# Fitting an antibody to a WYL domain

The surface this antibody covers takes in part of a helix, several strands and the loops beside them, mixing charged side chains with hydrophobic ones. It belongs to a WYL domain-containing protein from an unclassified Streptomyces. All structures and binding effects here are inferred by computation, not observed.

Target: MIRTLRTARRSLRAALAAGRHMVSAAISAHHRLLVRLLAAADTGAVVRIRYQDQHGTVSVRDISPHTLRPTNAGDITVRAFDWRDGEDTTFRTDRIQLAA

Starting antibody variable domains: VH: DVQLQESGPSLVKPSQTLSLTCSVTGDSITNGLWSWIRKFPGNRLEYMGYVDAFGDTDYNPSLKSRISITRDTSKNQYYLDLNSVTTEDTATYYCANLPPFYWGQGTLVTVSA VL: DIVLTQSPATLSVTPGNSVSLSCRASQSVYKAFHWYQQKSHESPRLLIKFINKLESGIPSRFSGSGSGTDFTLSINSVETEDFGMYFCQQGSDFPPTFGGGTKLEIK

Backbone model:
């Protein structure tokens, strides 16, 4: 009984640590994305992104960011030239992952 | 006004590593997708890979085990290393920024014993 | 990879006549479709970007059209400086790919 309880506690701690690591990694990835988009807007860099649209479709885009703006809902969007479609487009940054 | 210029050997022996330099003027290599493209005899063009503004790379799967693209931002240069070359790697090699649409002049590299 | 198939491989034309070059993609490339000219011993020169947008400095006798998978480069009244190789390129998917080229030569 004592060994079974120690095993259960150890398994629970491992699951909680894995969950915190995954959340921290997701926050770190989003922060890194915002830093890179801001830097690209300042320098004129082209950034390759993976974008999930409102229908769940994933595509890879090369974008030249212009500006980042918060929305009234608290999301952050980026206005950028989209090298796939040859025009400026607004992307929700919560739907972006860095490709590569 | 952006200019790209390739430099390196014009002759490489089979099994050696082909190493080229691209020197960029008129823009910083922190501002794009800095690429290598080659044109074979017979006019076939092949995109080889890139290094981006943040130092991350991606390669054509056909070359993934043999290719390395690196950069030196202090010299505003980026580099191609292609390992274990054969005569089939004989081509004109271009550095390029795609997008946008900048090309170097190209350099012919012959792989011959 | 997206395959781009150019036709014809060679096109002979008398200066002053008009021509059309074809490029077909194995799948949709959206608007990331571009045309280049390449003369002997030169780098590729961008002519048309995003299907139909003429690059700055390119003569208006060049035009591009098409959508989806079928694309055309048109040259109205070919001039002697137009002879050389023409390549199509897609930038919609990685790796970017190129067509096999069309050689435009004097008849």
């Amino acid at each position: 009984m004592i060994r079974t309880l120690r095993t259960a506690r150890r398994s629970l701690r491992a699951a909680l640590a894995a969950g915190r690591h995954m959340v921290s990694a997701a926050i770190s990835a989003h922060h890194r994305l915002l830093v890179r988009l801001l830097a690209a807007a300042d320098t004129g860099a082209v950034v390759r992104i993976r974008y999930q649209d409102q229908h769940g479709t994933v595509s890879v885009r090369d974008i030249s960011p212009h500006t980042l703006r918060p929305t009234n809902a608290g999301d952050i969007t980026v206005r950028a030239f989209d090298w796939r479609d040859g025009e400026d487009t607004t992307f929700r940054t919560d739907r972006i992952q860095l490709a590569a | 006004d952006v200019q790209l210029q390739e430099s390196g050997p014009s002759l490489v022996k089979p099994s050696q590593t082909l190493s080229l330099t691209c020197s960029v003027t008129g823009d910083s290599i922190t501002n794009g997708l800095w690429s290598w493209i080659r044109k074979f005899p017979g006019n076939r063009l092949e995109y080889m890979g890139y290094v981006d503004a943040f130092g991350d790379t991606d390669y054509n799967p056909s070359l993934k085990s043999r290719i390395s693209i690196t950069r030196d931002t202090s010299k505003n240069q980026y580099y191609l290393d292609l390992n274990s070359v054969t005569t089939e790697d004989t081509a004109t090699y271009y550095c390029a920024n795609l997008p946008p649409f900048y090309w170097g002049q190209g350099t012919l590299v012959t792989v011959s014993a | 990879d997206i395959v781009l198939t150019q036709s014809p491989a060679t096109l002979s034309v008398t200066p002053g006549n008009s021509v059309s070059l074809s490029c077909r993609a194995s799948q949709s490339v959206y608007k990331a479709f571009h045309w280049y000219q390449q003369k002997s011993h030169e780098s590729p020169r961008l002519l048309i970007k995003f299907i139909n947008k003429l690059e700055s400095g390119i003569p208006s006798r060049f035009s591009g059209s098409g959508s989806g998978t079928d694309f055309t480069l048109s040259i109205n009244s070919v001039e002697t400086e137009d002879f050389g190789m023409y390549f199509c390129q897609q930038g919609s998917d990685f790796p970017p790919t190129f067509g096999g080229g069309t050689k435009l030569e004097i008849k």

Numbering is sequential along each chain. At the start, the heavy chain lies against target R36, T43, V46 to R48 and D62, the light chain covers target F81 and R84 to G86, and both touch target W83. Each variant is built on, and compared with, the best design so far: the incumbent.

1. What do heavy-chain Y50→F and light-chain S92→L do together? They bring a large predicted loss. Heavy-chain Y50 rests against target R48, while light-chain S92 grazes target V60. The variant has no reliable pose, so the lost hydroxyls and the added bulk are all suspects.

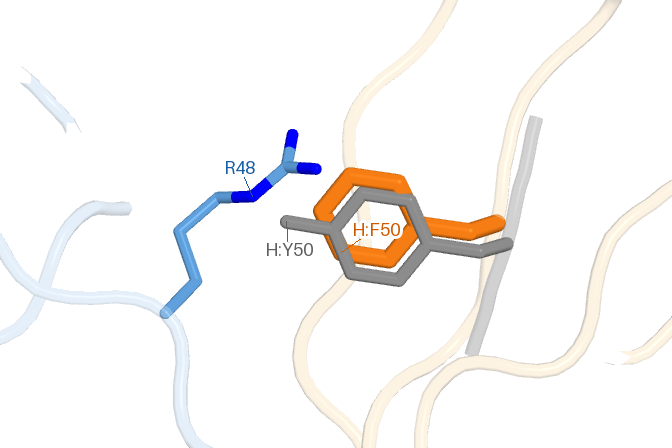
Heavy-chain Y50→F beside target R48, with the old side chain gray, the new one orange and target residues blue. The close-ups each come from a single predicted structure, whose polar contacts are dashed; some don't hold up in repeat predictions, and the text doesn't count them.

2. How does light-chain F94→Q fare? It comes out ahead in the prediction and becomes the incumbent. The phenylalanine only brushes target R48, whereas glutamine hydrogen-bonds to it and lies against it and target V60. An amide is a natural partner for arginine, which may outweigh a lost hydrogen bond between light-chain K53 and target G86.

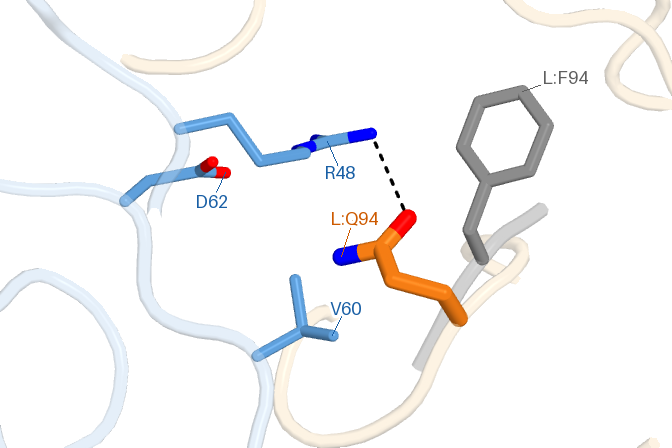
Light-chain F94→Q with target R48, V60 and D62.

3. What happens with heavy-chain F54→E? The modelled interaction gets weaker. Glutamate forms a salt bridge with target R36, but the ring's packing against target R36 and V47 goes, as does heavy-chain D56's own bridge to that arginine. The swap seems to give up packing merely to replace an existing charge pair.

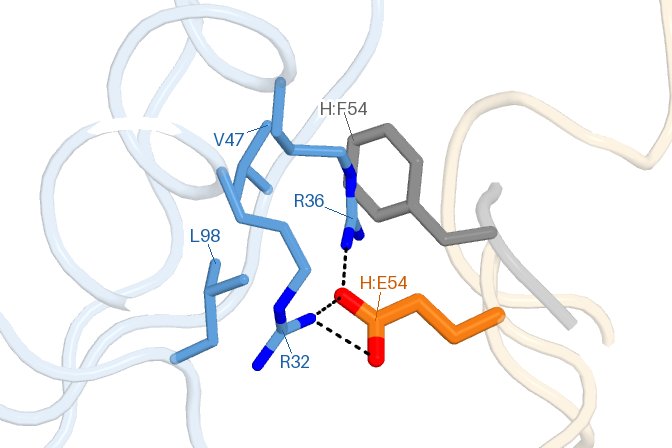
Heavy-chain F54→E with target R32, R36, V47 and L98.

4. What about heavy-chain F101→Y? This is expected to be a much weaker binder. The phenylalanine sits against target W83, and with tyrosine no dependable pose emerges. Only a hydroxyl is added, so the spot probably lacks room or a polar partner for it.

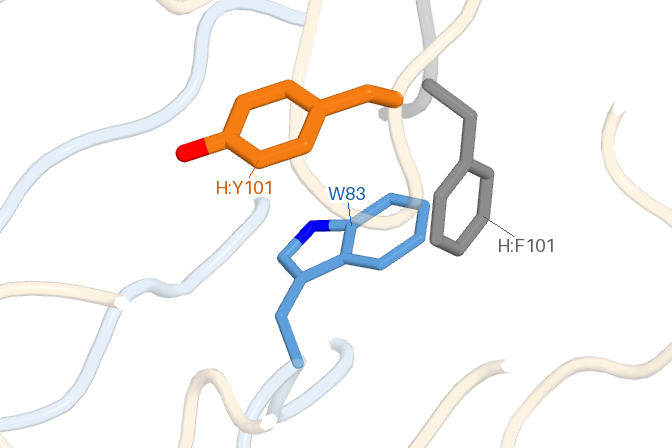
Heavy-chain F101→Y beside target W83.

5. Where do heavy-chain Y50→K and F54→L lead? The pair falls far behind in the prediction, without a trustworthy pose. Two rings go at once, one from target R48 and one from target R36 and V47. Lysine could also repel R48, but neither swap can be singled out.

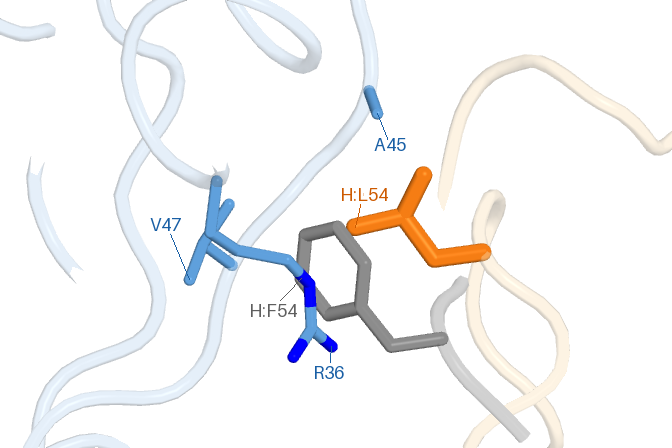
Heavy-chain F54→L with target R36, A45 and V47.

6. What comes of heavy-chain G32→S with light-chain A32→V? The predicted loss is large, and the pose uncertain. The glycine skims target A45 and V46, while the alanine nestles against target R84 and shares a backbone hydrogen bond with it. Both swaps enlarge tiny residues, so crowding at either is plausible.

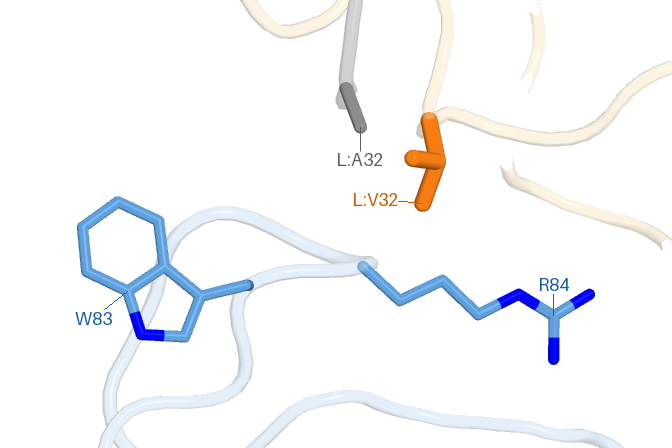
Light-chain A32→V with target W83 and R84.

7. How do heavy-chain F54→Y and T57→R compare? Predicted binding is about level, and the incumbent stays. Tyrosine keeps a ring against target R36 and hydrogen-bonds to its backbone, but loses target V47, perhaps an even trade. Neither residue at heavy-chain 57 makes lasting contact.

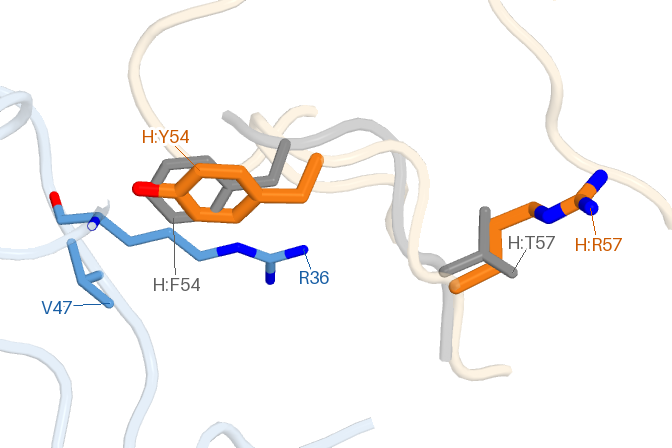
Heavy-chain F54→Y and T57→R, with target R36 and V47.

8. What follows from heavy-chain P99→H and light-chain Y30→R? A predicted gain, and both are carried forward. Histidine keeps proline's contacts with target D62 and W83, reaches target V46 and adds a hydrogen bond to D62. Arginine still lies along target R84, despite their like charges, and forms a salt bridge with target D85. Each finds an acidic partner, so either could be responsible.

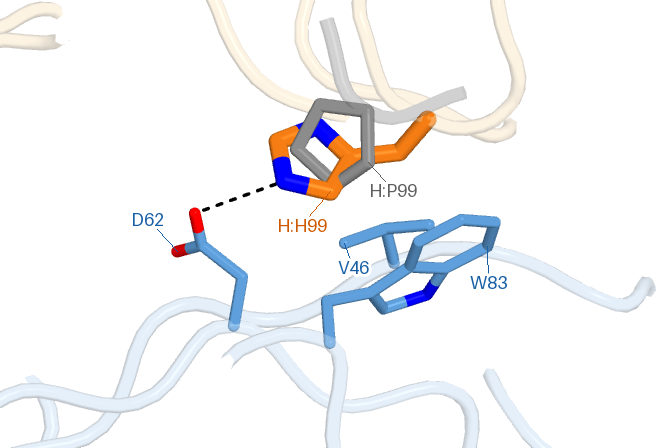
Heavy-chain P99→H with target V46, D62 and W83.

9. What is the effect of heavy-chain H99→W and light-chain A32→R? The modelled interaction gets much weaker, and no convincing pose remains. Tryptophan may be too large for the histidine's place among target V46, D62 and W83. Arginine, meanwhile, puts bulk and positive charge where alanine meets target R84.

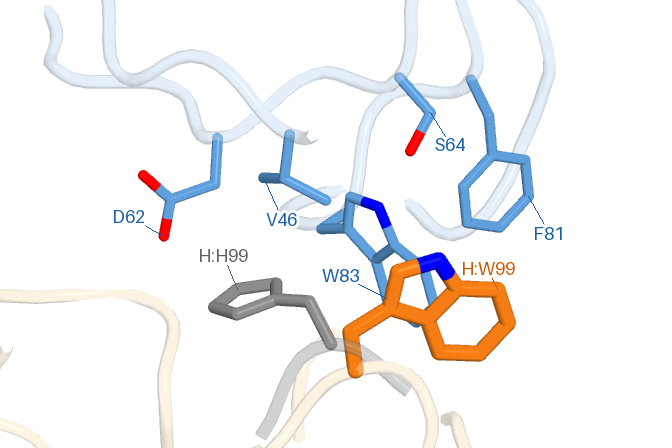
Heavy-chain H99→W overlaid on the earlier pose, with target V46, D62, F81 and W83.

10. How does heavy-chain L33→R fare alongside light-chain Q94→F? The variant is expected to be a stronger binder and takes over as incumbent. Arginine keeps leucine's contact with target V46 and turns simple packing on target D62 into a salt bridge, though positive target R48 is close. The restored phenylalanine rests on R48 without glutamine's hydrogen bond. The new bridge is a plausible cause, but it is not tested alone.

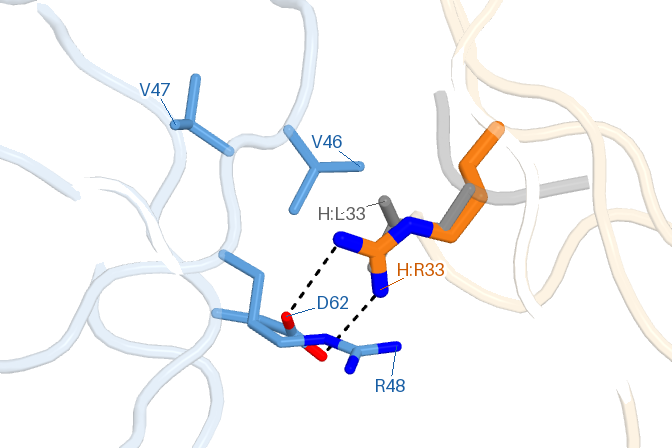
Heavy-chain L33→R with target V46, V47, R48 and D62.

11. What do heavy-chain R33→K and light-chain V29→T change? They come out behind in the prediction. Lysine preserves the bridge to target D62 but no longer leans on target V46, and threonine loses valine's faint touch on target R84. If the heavy-chain swap is responsible, arginine's shape matters as well as its charge.

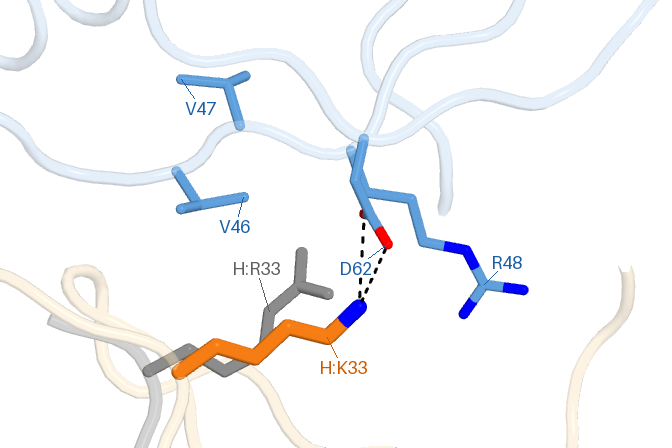
Heavy-chain R33→K with target V46, V47, R48 and D62.

12. What about heavy-chain P100→M with light-chain R30→Y? The prediction hardly moves, so neither is kept. Proline only grazes target W83, and methionine finds no regular partner. Tyrosine still covers target R84, shedding both the bridge to target D85 and the like-charge encounter, effects that may cancel.

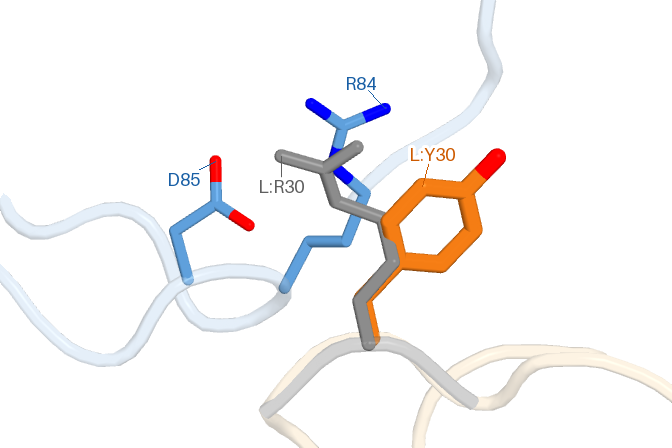
Light-chain R30→Y with target R84 and D85.

13. Does heavy-chain N31→D make a difference? Modelled binding is essentially unchanged, and asparagine stays. The two similarly sized residues both rest on target T43, and the new charge gains no salt bridge.

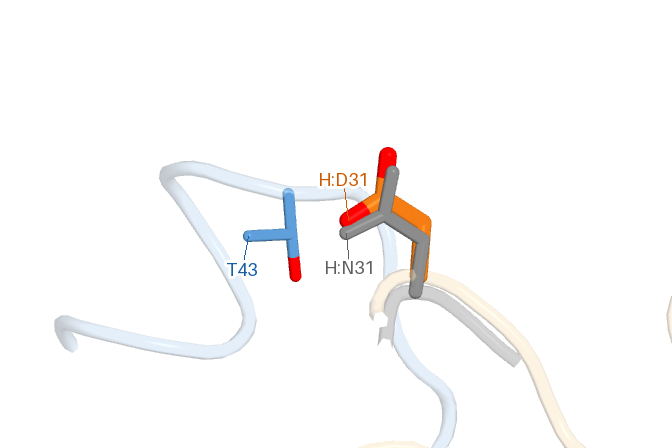
Heavy-chain N31→D beside target T43.

14. Where do light-chain R30→Y and F33→L land? They roughly tie with the incumbent in the prediction, and it stays. Light-chain 33 makes no sustained contact either way, and tyrosine again lies on target R84. The bridge to target D85 looks dispensable, hinting that the histidine matters more in variant 8.

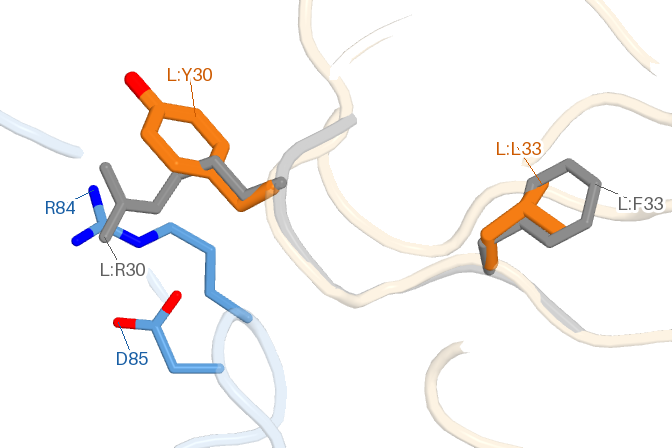
Light-chain R30→Y and F33→L, with target R84 and D85.

15. What happens with heavy-chain N31→L and H99→P? The result is a large predicted loss. Leucine leaves target T43 and only brushes its surroundings, while proline gives up target V46 and the hydrogen bond to target D62. Light-chain K31 also loses its backbone bond to target R84, so the disturbance spreads, though which swap drives it is unclear.

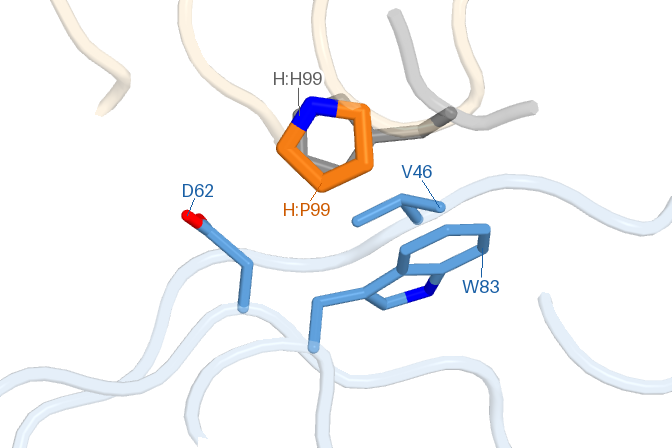
Heavy-chain H99→P with target V46, D62 and W83.

16. How do heavy-chain N31→Q and light-chain F50→Y do? They finish far behind in the prediction. Glutamine stays on target T43 and hydrogen-bonds to its backbone. Tyrosine bonds to the backbone of target W83 but loses phenylalanine's contact with target F81. Heavy-chain F101 also comes away from W83, and light-chain K31 loses its backbone bond to target R84.

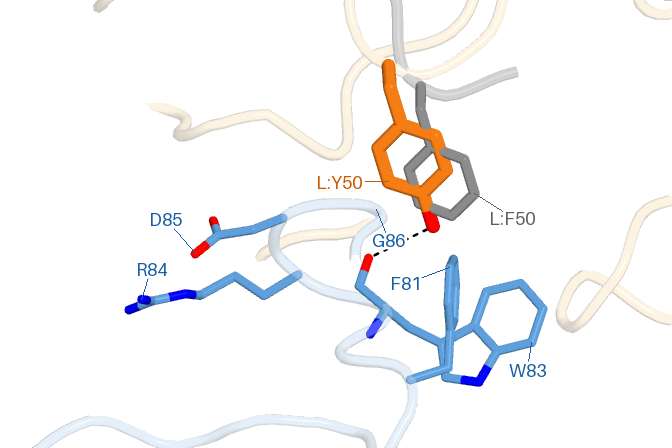
Light-chain F50→Y with target F81, W83, R84, D85 and G86.

17. And light-chain F50→Y alone? The modelled interaction again gets much weaker, so this swap suffices to explain the previous result. The same hydrogen bond appears and the same contacts vanish. Accommodating the hydroxyl seems to unsettle both chains around the target's W83 loop.

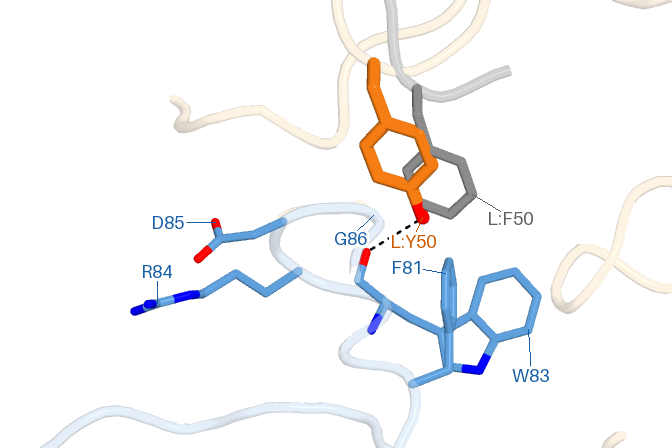
Light-chain F50→Y alone, with target F81, W83, R84, D85 and G86.

The best design overall is variant 10, predicted to bind far better than the start and with a confidently modelled interface. It carries heavy-chain L33→R and P99→H and light-chain Y30→R, with light-chain F94 back in place.

Final design: VH: DVQLQESGPSLVKPSQTLSLTCSVTGDSITNGRWSWIRKFPGNRLEYMGYVDAFGDTDYNPSLKSRISITRDTSKNQYYLDLNSVTTEDTATYYCANLHPFYWGQGTLVTVSA VL: DIVLTQSPATLSVTPGNSVSLSCRASQSVRKAFHWYQQKSHESPRLLIKFINKLESGIPSRFSGSGSGTDFTLSINSVETEDFGMYFCQQGSDFPPTFGGGTKLEIK

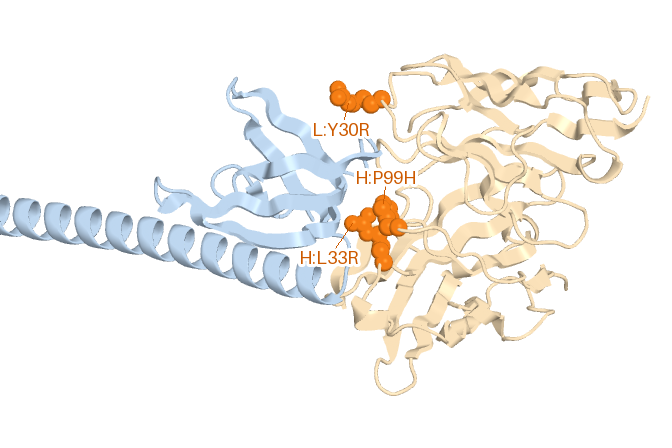
The final complex, with the target pale blue, the binder pale orange and side chains that differ from the start as orange spheres.

## What this target wants

Around target W83, the predictions favor phenylalanine at heavy-chain 101 and light-chain 50, where tyrosine alone brings a large predicted loss. They also favor partners for target D62 that touch target V46 too: arginine at heavy-chain 33 and histidine at heavy-chain 99, although both arrive in paired swaps.

Target R36 is best served in the models by a ring at heavy-chain 54, with heavy-chain D56 supplying the charge. Target R48 is held by heavy-chain Y50 and D58 and light-chain 94, where glutamine beats phenylalanine in the one isolated comparison. Light-chain A32 appears best left small, preserving the backbone bonds to target R84. There is more latitude at light-chain 30 (arginine or tyrosine) and heavy-chain 31 (asparagine or aspartate).

Above all, the predictions favor adding polar contacts while keeping the packing, and avoiding extra bulk or hydroxyls around target W83 and R84.